# Mutations in a minibinder directed at a ChlI/MoxR AAA lid domain

The target was a bacterial ChlI/MoxR AAA lid domain-containing protein, possibly represented here by a single domain. Its site was mostly helical and included an adjoining loop. The binder was an 89-residue minibinder.

Target sequence: MVLRYALSLVRTSRLKGSDAPEFVSKWVQYGASVRAAQYLILGGKARALTQGRYHVSFDDIRALARPVLRHRVLLNFHAESEGITSDQVVDQLVEAVPVPASQM

Starting binder: PEELIIRLILNIASYMPPEIAEDLIDYMHEDLLKLKAKAPKMGDKKLAKKLAKAVLKAAKEKFADDKKKVKRIKKAAKKGAKKFLKEQQ

Folding the sequences together gives this model.
């Protein structure tokens, strides 16, 4: 179920301390809310349906990561001073969060 | 054209409970495919109008016994279409 993957993206963006990936601790001031996971699922479903598919894949969620999370993950002053963009952070979230081993 | 349809859906969905939006999208499969096929030949205003109409059609079919809910969905579709068109300026 892709919902767990969408929630993992959102949850990882919110992690603090030793549990957080280094790029999150370093650059993210406020991670995405749970509402963002709902929009990832809705957008993924819309993408699947417009492509003639009846199921949402992990690729659909990843394709929606930038447009959905771009304005929902807020970066801190260090990220701004280093020229780090929200899209770069979203790309790193996608790389850092593993897809489940089985998609069935 | 897929990106415009997806963005329009997300704008409309932002004005209703997410579980309702999810149910409606599942119900709209054929309408979304037809709209995708026609989207390259229509402007943003017509696209927004047709998708809002498809959402209302799905709401009437899915929630036939709850006219109050259908009316709320109609308002959400209008608000979302308007928001989408403002973004397209």
């Amino acid at each position: 179920m892709v919902l767990r993957y969408a929630l993992s993206l959102v949850r990882t963006s919110r992690l603090k301390g030793s549990d957080a990936p280094e790029f999150v601790s370093k650059w993210v001031q406020y991670g995405a809310s749970v509402r963002a996971a709902q929009y990832l699922i809705l957008g993924g479903k819309a993408r699947a349906l417009t492509q003639g598919r009846y199921h949402v894949s992990f690729d659909d969620i990843r394709a929606l990561a930038r447009p959905v999370l771009r304005h929902r993950v807020l970066l801190n002053f260090h990220a701004e001073s280093e020229g780090i963009t929200s899209d770069q952070v979203v790309d790193q979230l996608v790389e850092a969060v593993p897809v489940p081993a089985s998609q069935m | 054209p897929e990106e415009l349809i997806i963005r329009l859906i997300l704008n409309i969905a932002s004005y209703m409970p997410p579980e309702i939006a999810e149910d409606l999208i599942d119900y709209m499969h054929e309408d979304l495919l037809k709209l995708k096929a026609k989207a390259p030949k229509m402007g943003d205003k017509k696209l927004a109008k047709k998708l809002a109409k498809a959402v209302l059609k799905a709401a009437k079919e899915k929630f036939a016994d709850d006219k109050k809910k259908v009316k709320r969905i109609k308002k959400a579709a209008k608000k979302g279409a308007k928001k989408f068109l403002k973004e397209q300026q």

All structures and outcomes were computed rather than measured and may not reflect real binding.

The site's helical part comprised target R35, Q38, Y39, L42, G43, K45, A46, R47, L49, T50, Q51, L64 and V68, and the loop supplied G52, R53 and Y54. The binder faced it with helices 1 and 2. Each mutant was made from and compared with the current lead, initially the starting binder. All mutated positions belonged to the binder.

## L33G

L33, in helix 2, grazed target L49, T50 and G52. Variant L33G was predicted to preserve affinity and was not adopted. Glycine made no steady contact, while binder I25 gained packing on target A46. The leucine's light contacts appeared dispensable.

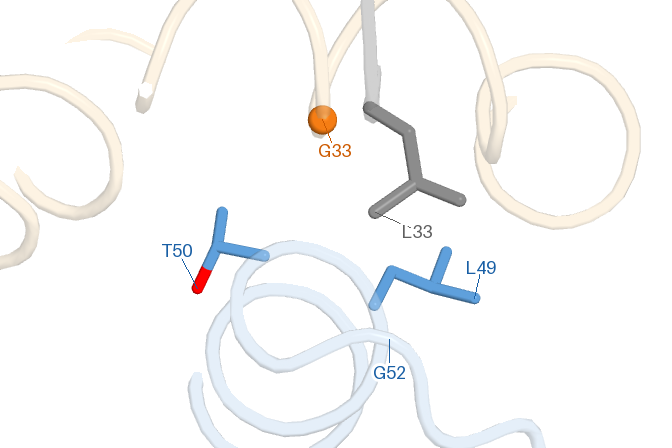
L33G near target L49, T50 and G52, with the old side chain gray, the new one orange and target residues blue. In every panel, a dashed line is a polar contact in that particular model; the text goes by what most predictions agree on, which may be fewer bonds.

## D26E

D26, in helix 2, formed a salt bridge with target K45. Taken on its own, D26E appeared binding-neutral in the prediction and was set aside. Glutamate kept the bridge and packed against the lysine, although binder L32 lost target L49. Either acidic side chain could apparently reach the charge.

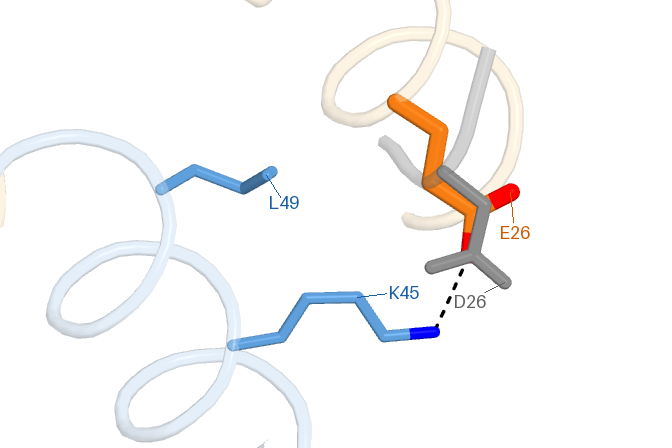
D26E with target K45 and L49.

## I25V

I25, in helix 2, lay against target L42. Set against the current lead, I25V was indistinguishable in predicted binding and was not kept. Valine, shorter by one carbon, still reached L42, which probably explained the tolerance.

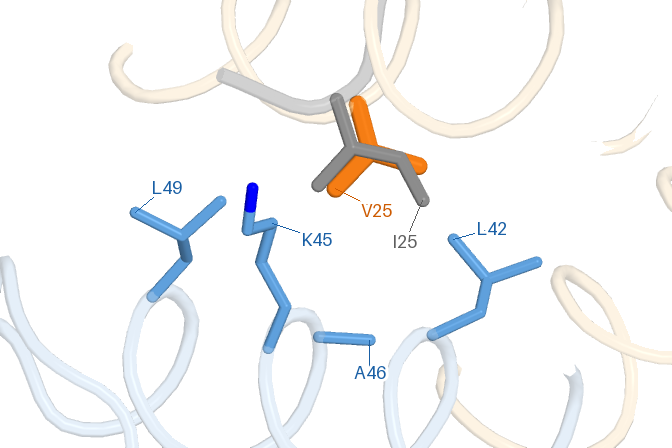
I25V with target L42, K45, A46 and L49.

## P18M

P18, early in helix 2, packed against target Q38. With P18M, predicted binding improved, and this mutant became the current lead. Methionine reached target Q38, Y39 and L42, and binder I25 gained target A46. The long, flexible side chain probably covered hydrophobic surface beyond proline's reach. This seemed to outweigh the loss of binder A21's packing on target L42 and of binder E22's packing and salt bridge with target K45.

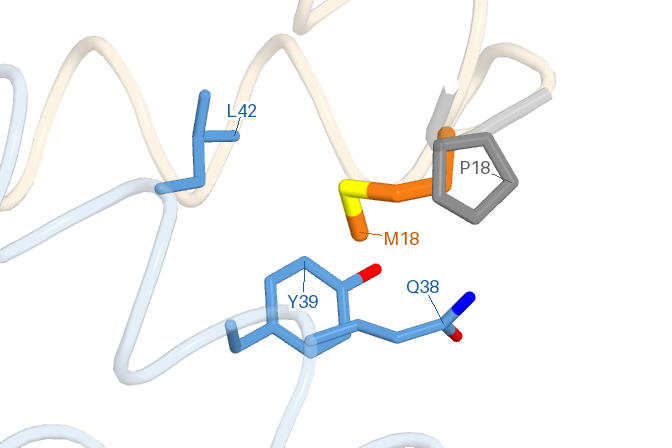
P18M with target Q38, Y39 and L42.

## A21V

A21, in helix 2, now only brushed target L42. Variant A21V was predicted to lower affinity and was dropped. Valine packed on L42, but binder I25 lost its own contact with that residue. The extra bulk may have crowded out a more useful neighbor.

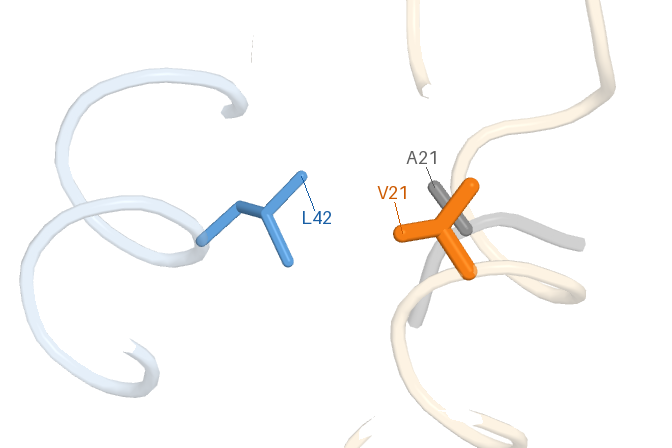
A21V beside target L42.

## E2G

E2, at the start of helix 1, hydrogen-bonded to target Q51. On its own, E2G appeared to disfavor binding in the model and was discarded. Glycine held no steady contact, and binder I25 lost target A46 and L49. The hydrogen bond may have helped to seat both helices.

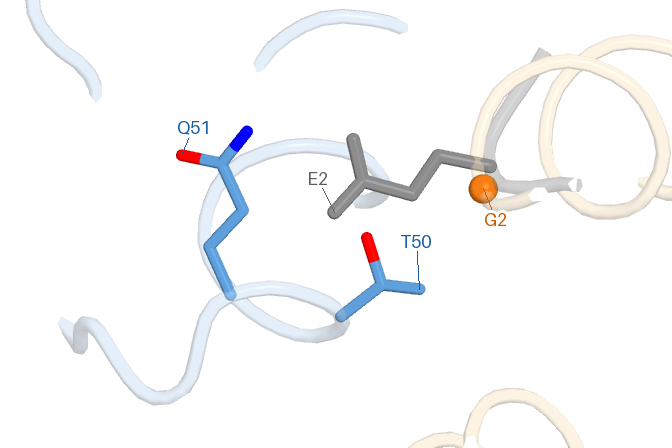
E2G near target T50 and Q51.

## A13E

A13, in helix 1, lightly touched target Y39 and L42. Compared with the current lead, A13E was far inferior in predicted binding and was not adopted. The binder could no longer be placed with confidence. A larger, charged side chain was probably costly to bury against these hydrophobic residues.

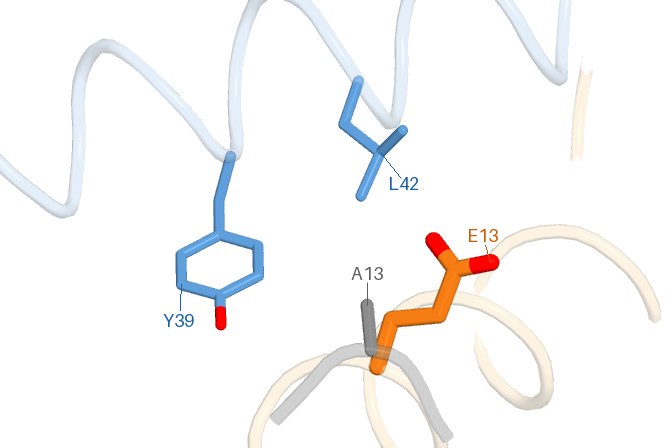
A13E with target Y39 and L42.

## A21Y

Tyrosine replaced A21, the helix 2 residue at the edge of target L42. Predicted binding deteriorated sharply, and alanine was retained. The tyrosine did pack on L42. As with valine, added contact brought no benefit, suggesting that there was little room here.

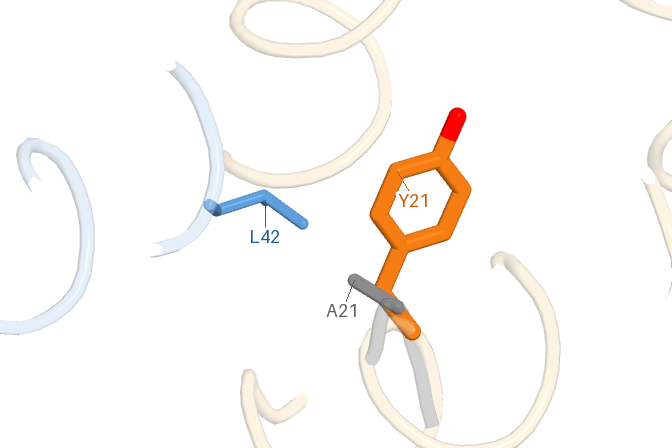
A21Y beside target L42.

## L10Y, I25L and L32Y

L10, in helix 1, rested on target L42. In helix 2, I25 covered target L42, K45, A46 and L49, while L32 met L49. The triple mutant was predicted to lower affinity greatly and was dropped. No reliable binding arrangement emerged. Two bulky rings and a differently branched side chain may have spoiled the hydrophobic fit, but their effects could not be separated.

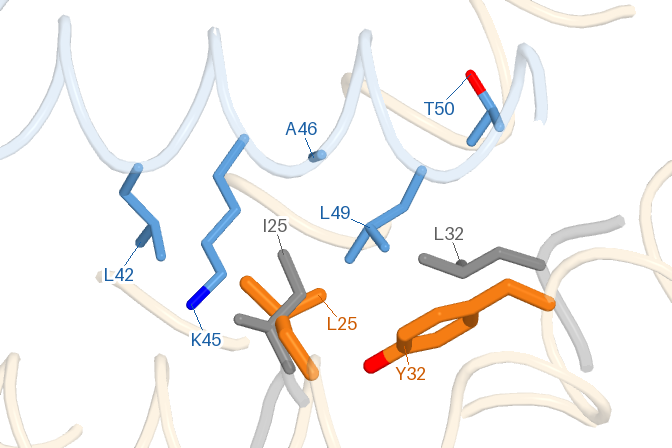
I25L and L32Y with target L42, K45, A46, L49 and T50.

## I6M, A21G and K36L

I6, in helix 1, packed on target A46 and R47. In helix 2, A21 skimmed target L42, and K36 lay against target T50 and hydrogen-bonded to its backbone. Taken together, the mutations strongly disfavored predicted binding and were discarded. The modelled placement was uncertain. Leucine's side chain could not donate that hydrogen bond, and glycine tends to destabilize helices, but no single cause was isolated.

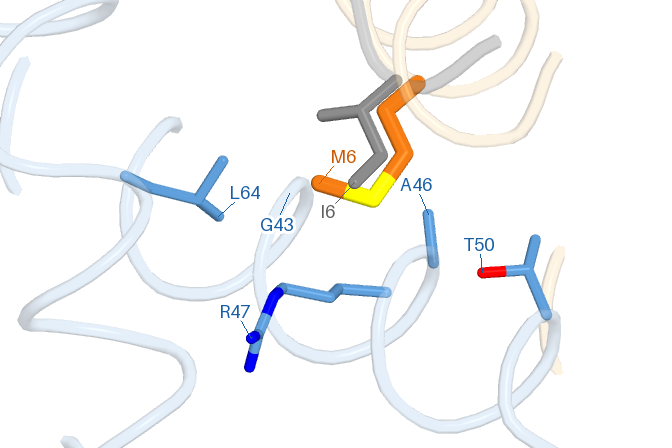
I6M with target G43, A46, R47, T50 and L64.

## S14A, E22M and H29L

S14, in helix 1, grazed target Y39, and E22, in helix 2, grazed target L42. H29, further along helix 2, packed on target L49 and Y54 and hydrogen-bonded to the latter. The mutant was indistinguishable from the current lead in predicted binding and was not kept. Binder A14 still grazed Y39, M22 packed on target I41 and L42, and L29 kept the histidine's packing without its hydrogen bond. Small gains and losses may have cancelled.

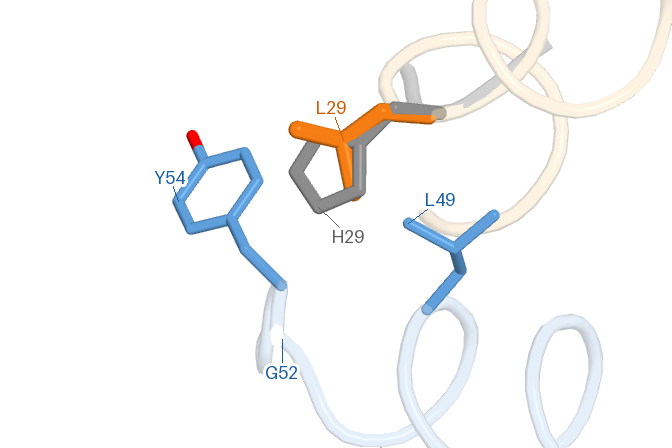
H29L with target L49, G52 and Y54.

## L33I

In the current lead, L33 of helix 2 packed on target T50. With L33I, predicted binding deteriorated, so leucine stayed. Isoleucine only brushed target L49, T50 and G52. Binder I25 lost target A46 and L49, and binder L32 also lost L49. Meanwhile, binder E2 gained a salt bridge with target R47 and packing on Q51, and binder I6 reached target L64. Since glycine had been tolerated in the starting binder, the cost may have come from a shift along helix 2 more than from lost local contact.

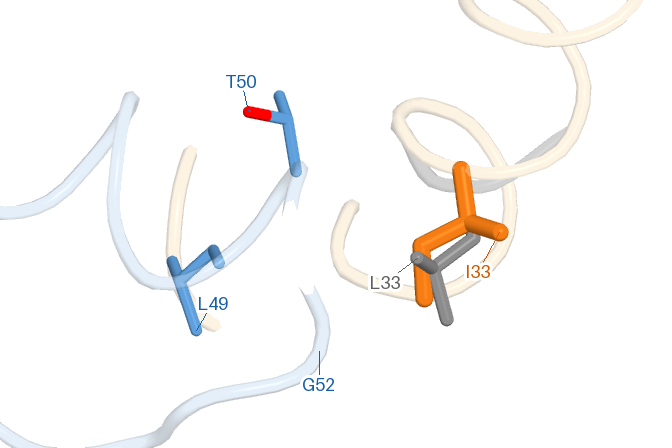
L33I with target L49, T50 and G52.

## M18E, D26A and L33A

In helix 2, M18 covered target Q38, Y39 and L42, D26 formed a salt bridge with target K45, and L33 met target T50. This variant was predicted to lower affinity and was set aside. Binder E18, A26 and A33 merely skimmed target Q38, L49 and T50, respectively. Binder I25 lost target K45 and L49, and binder L32 lost L49, whereas binder E2 and E3 gained target R47 and P67, respectively. Losing the methionine's packing plausibly contributed, though this was not tested alone.

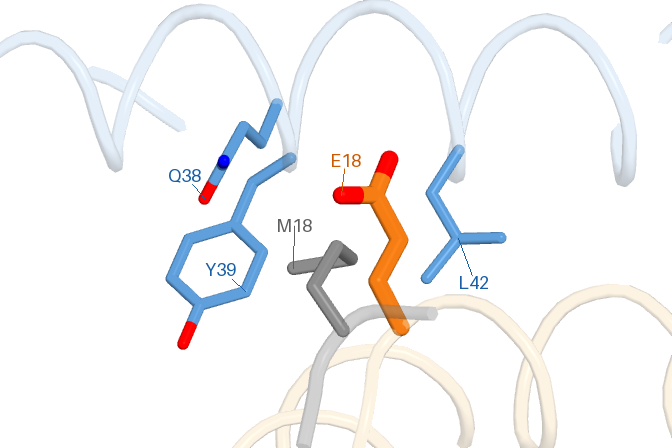
M18E with target Q38, Y39 and L42.

## I6V

I6, in helix 1, lay against target A46 and R47. By itself, I6V appeared binding-neutral in the model and was not adopted. Valine kept both contacts, and it and binder L10 each gained target G43. The smaller branched side chain apparently suited this surface equally well.

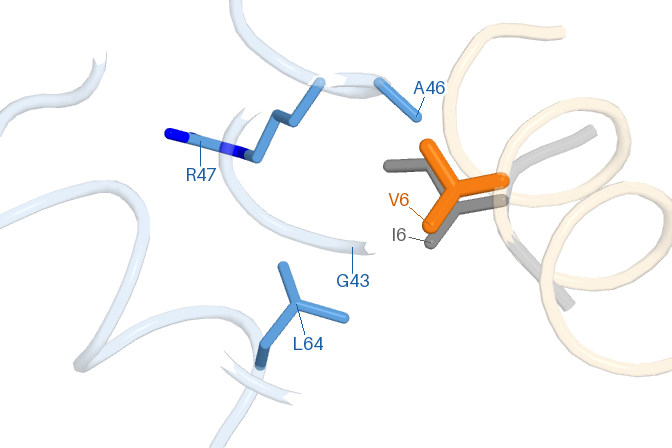
I6V with target G43, A46, R47 and L64.

## M16F

M16, in the loop between helices 1 and 2, had no steady target contact. Set against the current lead, M16F was inferior in predicted binding and was dropped. Phenylalanine also made no steady contact. Binder I9 and A21 gained target L42, and binder L33 lost target T50, but these changes did not clearly explain the result.

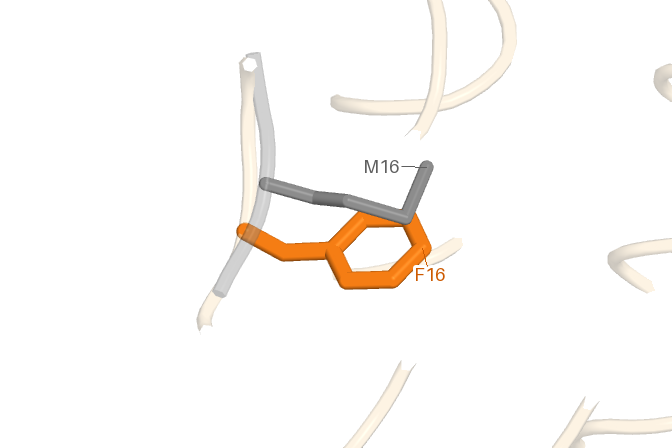
M16F, with no target residue close enough to be drawn.

## L33V

Valine replaced L33, which sat on target T50 from helix 2. Predicted binding was essentially unchanged, and the current lead stood. Valine grazed target L49, T50 and G52. Binder K36 lost its hydrogen bond to the T50 backbone, while binder E2 gained a salt bridge with target R47. Unlike isoleucine, valine left the packing of binder I25 and L32 intact, which may account for the difference.

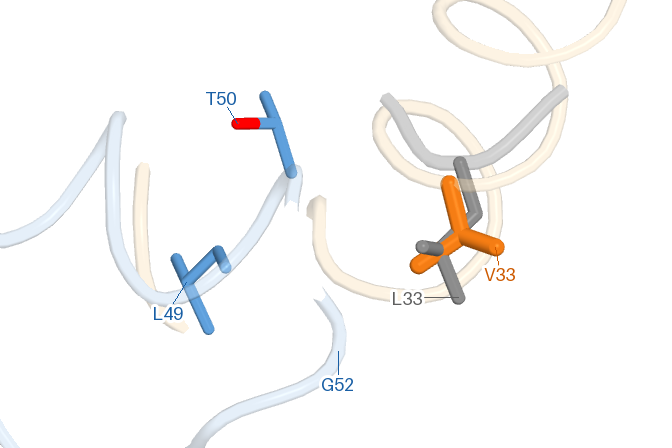
L33V with target L49, T50 and G52.

## E22N, D26N and A54I

In helix 2, E22 brushed target L42 and D26 formed the salt bridge with target K45. Binder A54, in helix 3, had no steady target contact. This variant was predicted to enhance affinity and became the current lead. Binder N22 hydrogen-bonded to K45, while N26 and I54 made no steady contact. Binder A21 gained packing on target L42, and binder L33 on target G52. A neutral partner apparently sufficed for the lysine, and isoleucine may have acted through the binder's fold, but no mutation could be credited individually.

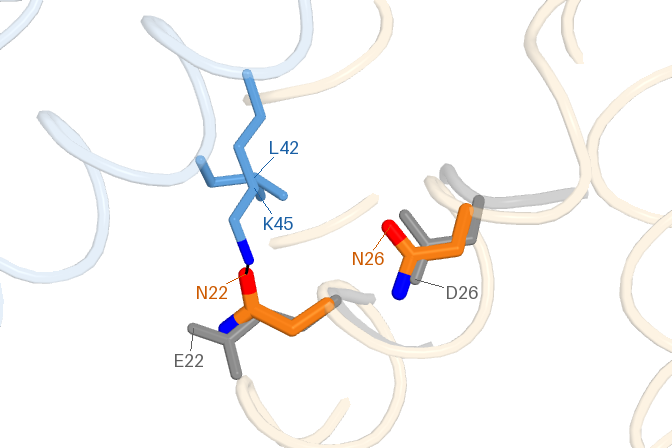
E22N and D26N with target L42 and K45.

## H29G

H29, in helix 2, packed on target L49 and Y54 and hydrogen-bonded to Y54. Taken alone, H29G appeared neutral for predicted binding and was not kept. Glycine retained only a glancing contact with L49. Together with the earlier mutant carrying H29L, this suggested that the histidine's contacts contributed little.

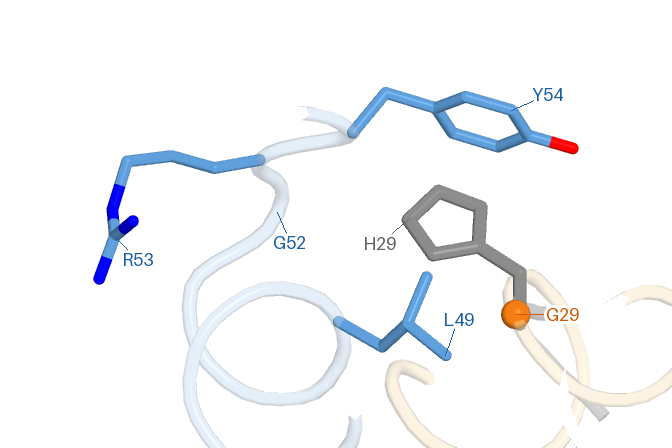
H29G with target L49, G52, R53 and Y54.

## I5Q, N22E and L33N

I5, in helix 1, grazed target T50. In helix 2, N22 hydrogen-bonded to target K45, and L33 packed on target T50 and G52. Against the current lead, this mutant was far inferior in predicted binding and was discarded. Binder Q5 still grazed T50, and N33 packed only on T50. Binder E22 packed on target L42 and K45 and formed a salt bridge with the lysine. Binder I6 and L10 gained target G43, and I6 also reached target L64. However, binder I9, A21 and I25 lost target A46, L42 and L49, respectively. Weakened hydrophobic packing may have outweighed the bridge, though the mutations were not separated.

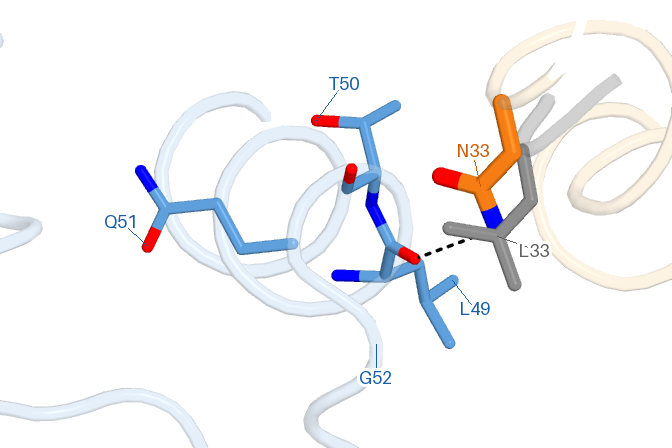
L33N with target L49, T50, Q51 and G52.

## The resulting design

The best design carried P18M, E22N, D26N and A54I. Its predicted binding was far better than that of the starting binder, and its interface was modelled with confidence.

Final binder: PEELIIRLILNIASYMPMEIANDLINYMHEDLLKLKAKAPKMGDKKLAKKLAKIVLKAAKEKFADDKKKVKRIKKAAKKGAKKFLKEQQ

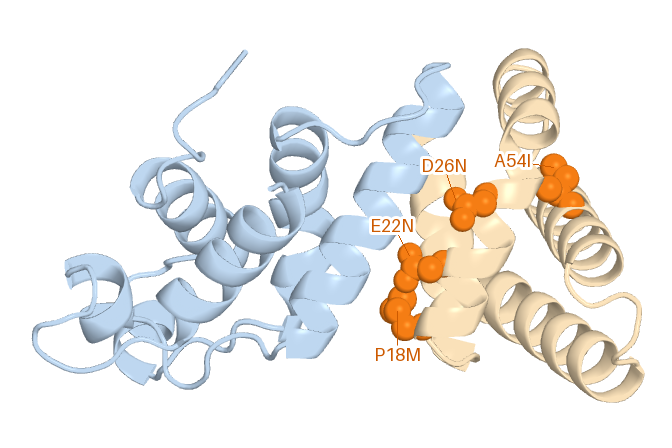
The whole final complex, with the target pale blue, the binder pale orange and the side chains that differ from the start as orange spheres.

## What the predictions favored

The predictions favored hydrophobic coverage of target L42, A46 and L49, supplied by binder I6, I9, L10, I25 and L32. Valine was tolerated at binder positions 6 and 25. A long, flexible, nonpolar side chain at position 18 extended this coverage across target Q38, Y39 and L42 and gave the only single-mutation gain. Alanine suited positions 13 and 21, where space appeared limited.

Among polar contacts, the predictions favored keeping binder E2 as a hydrogen-bond partner for target Q51. Binder K36 bonded to the backbone of target T50 but was never mutated alone. Target K45 did not appear to need a salt bridge, since the best design met it with neutral N22. Binder position 29 was permissive, and position 33 accepted glycine or valine, though isoleucine fared worse.

The changes to avoid were glutamate at binder position 13, added bulk at 21, glycine at 2 and phenylalanine at 16. Several disfavored mutants also loosened binder I25 from the target, so new contacts elsewhere seemed a poor exchange for that central packing.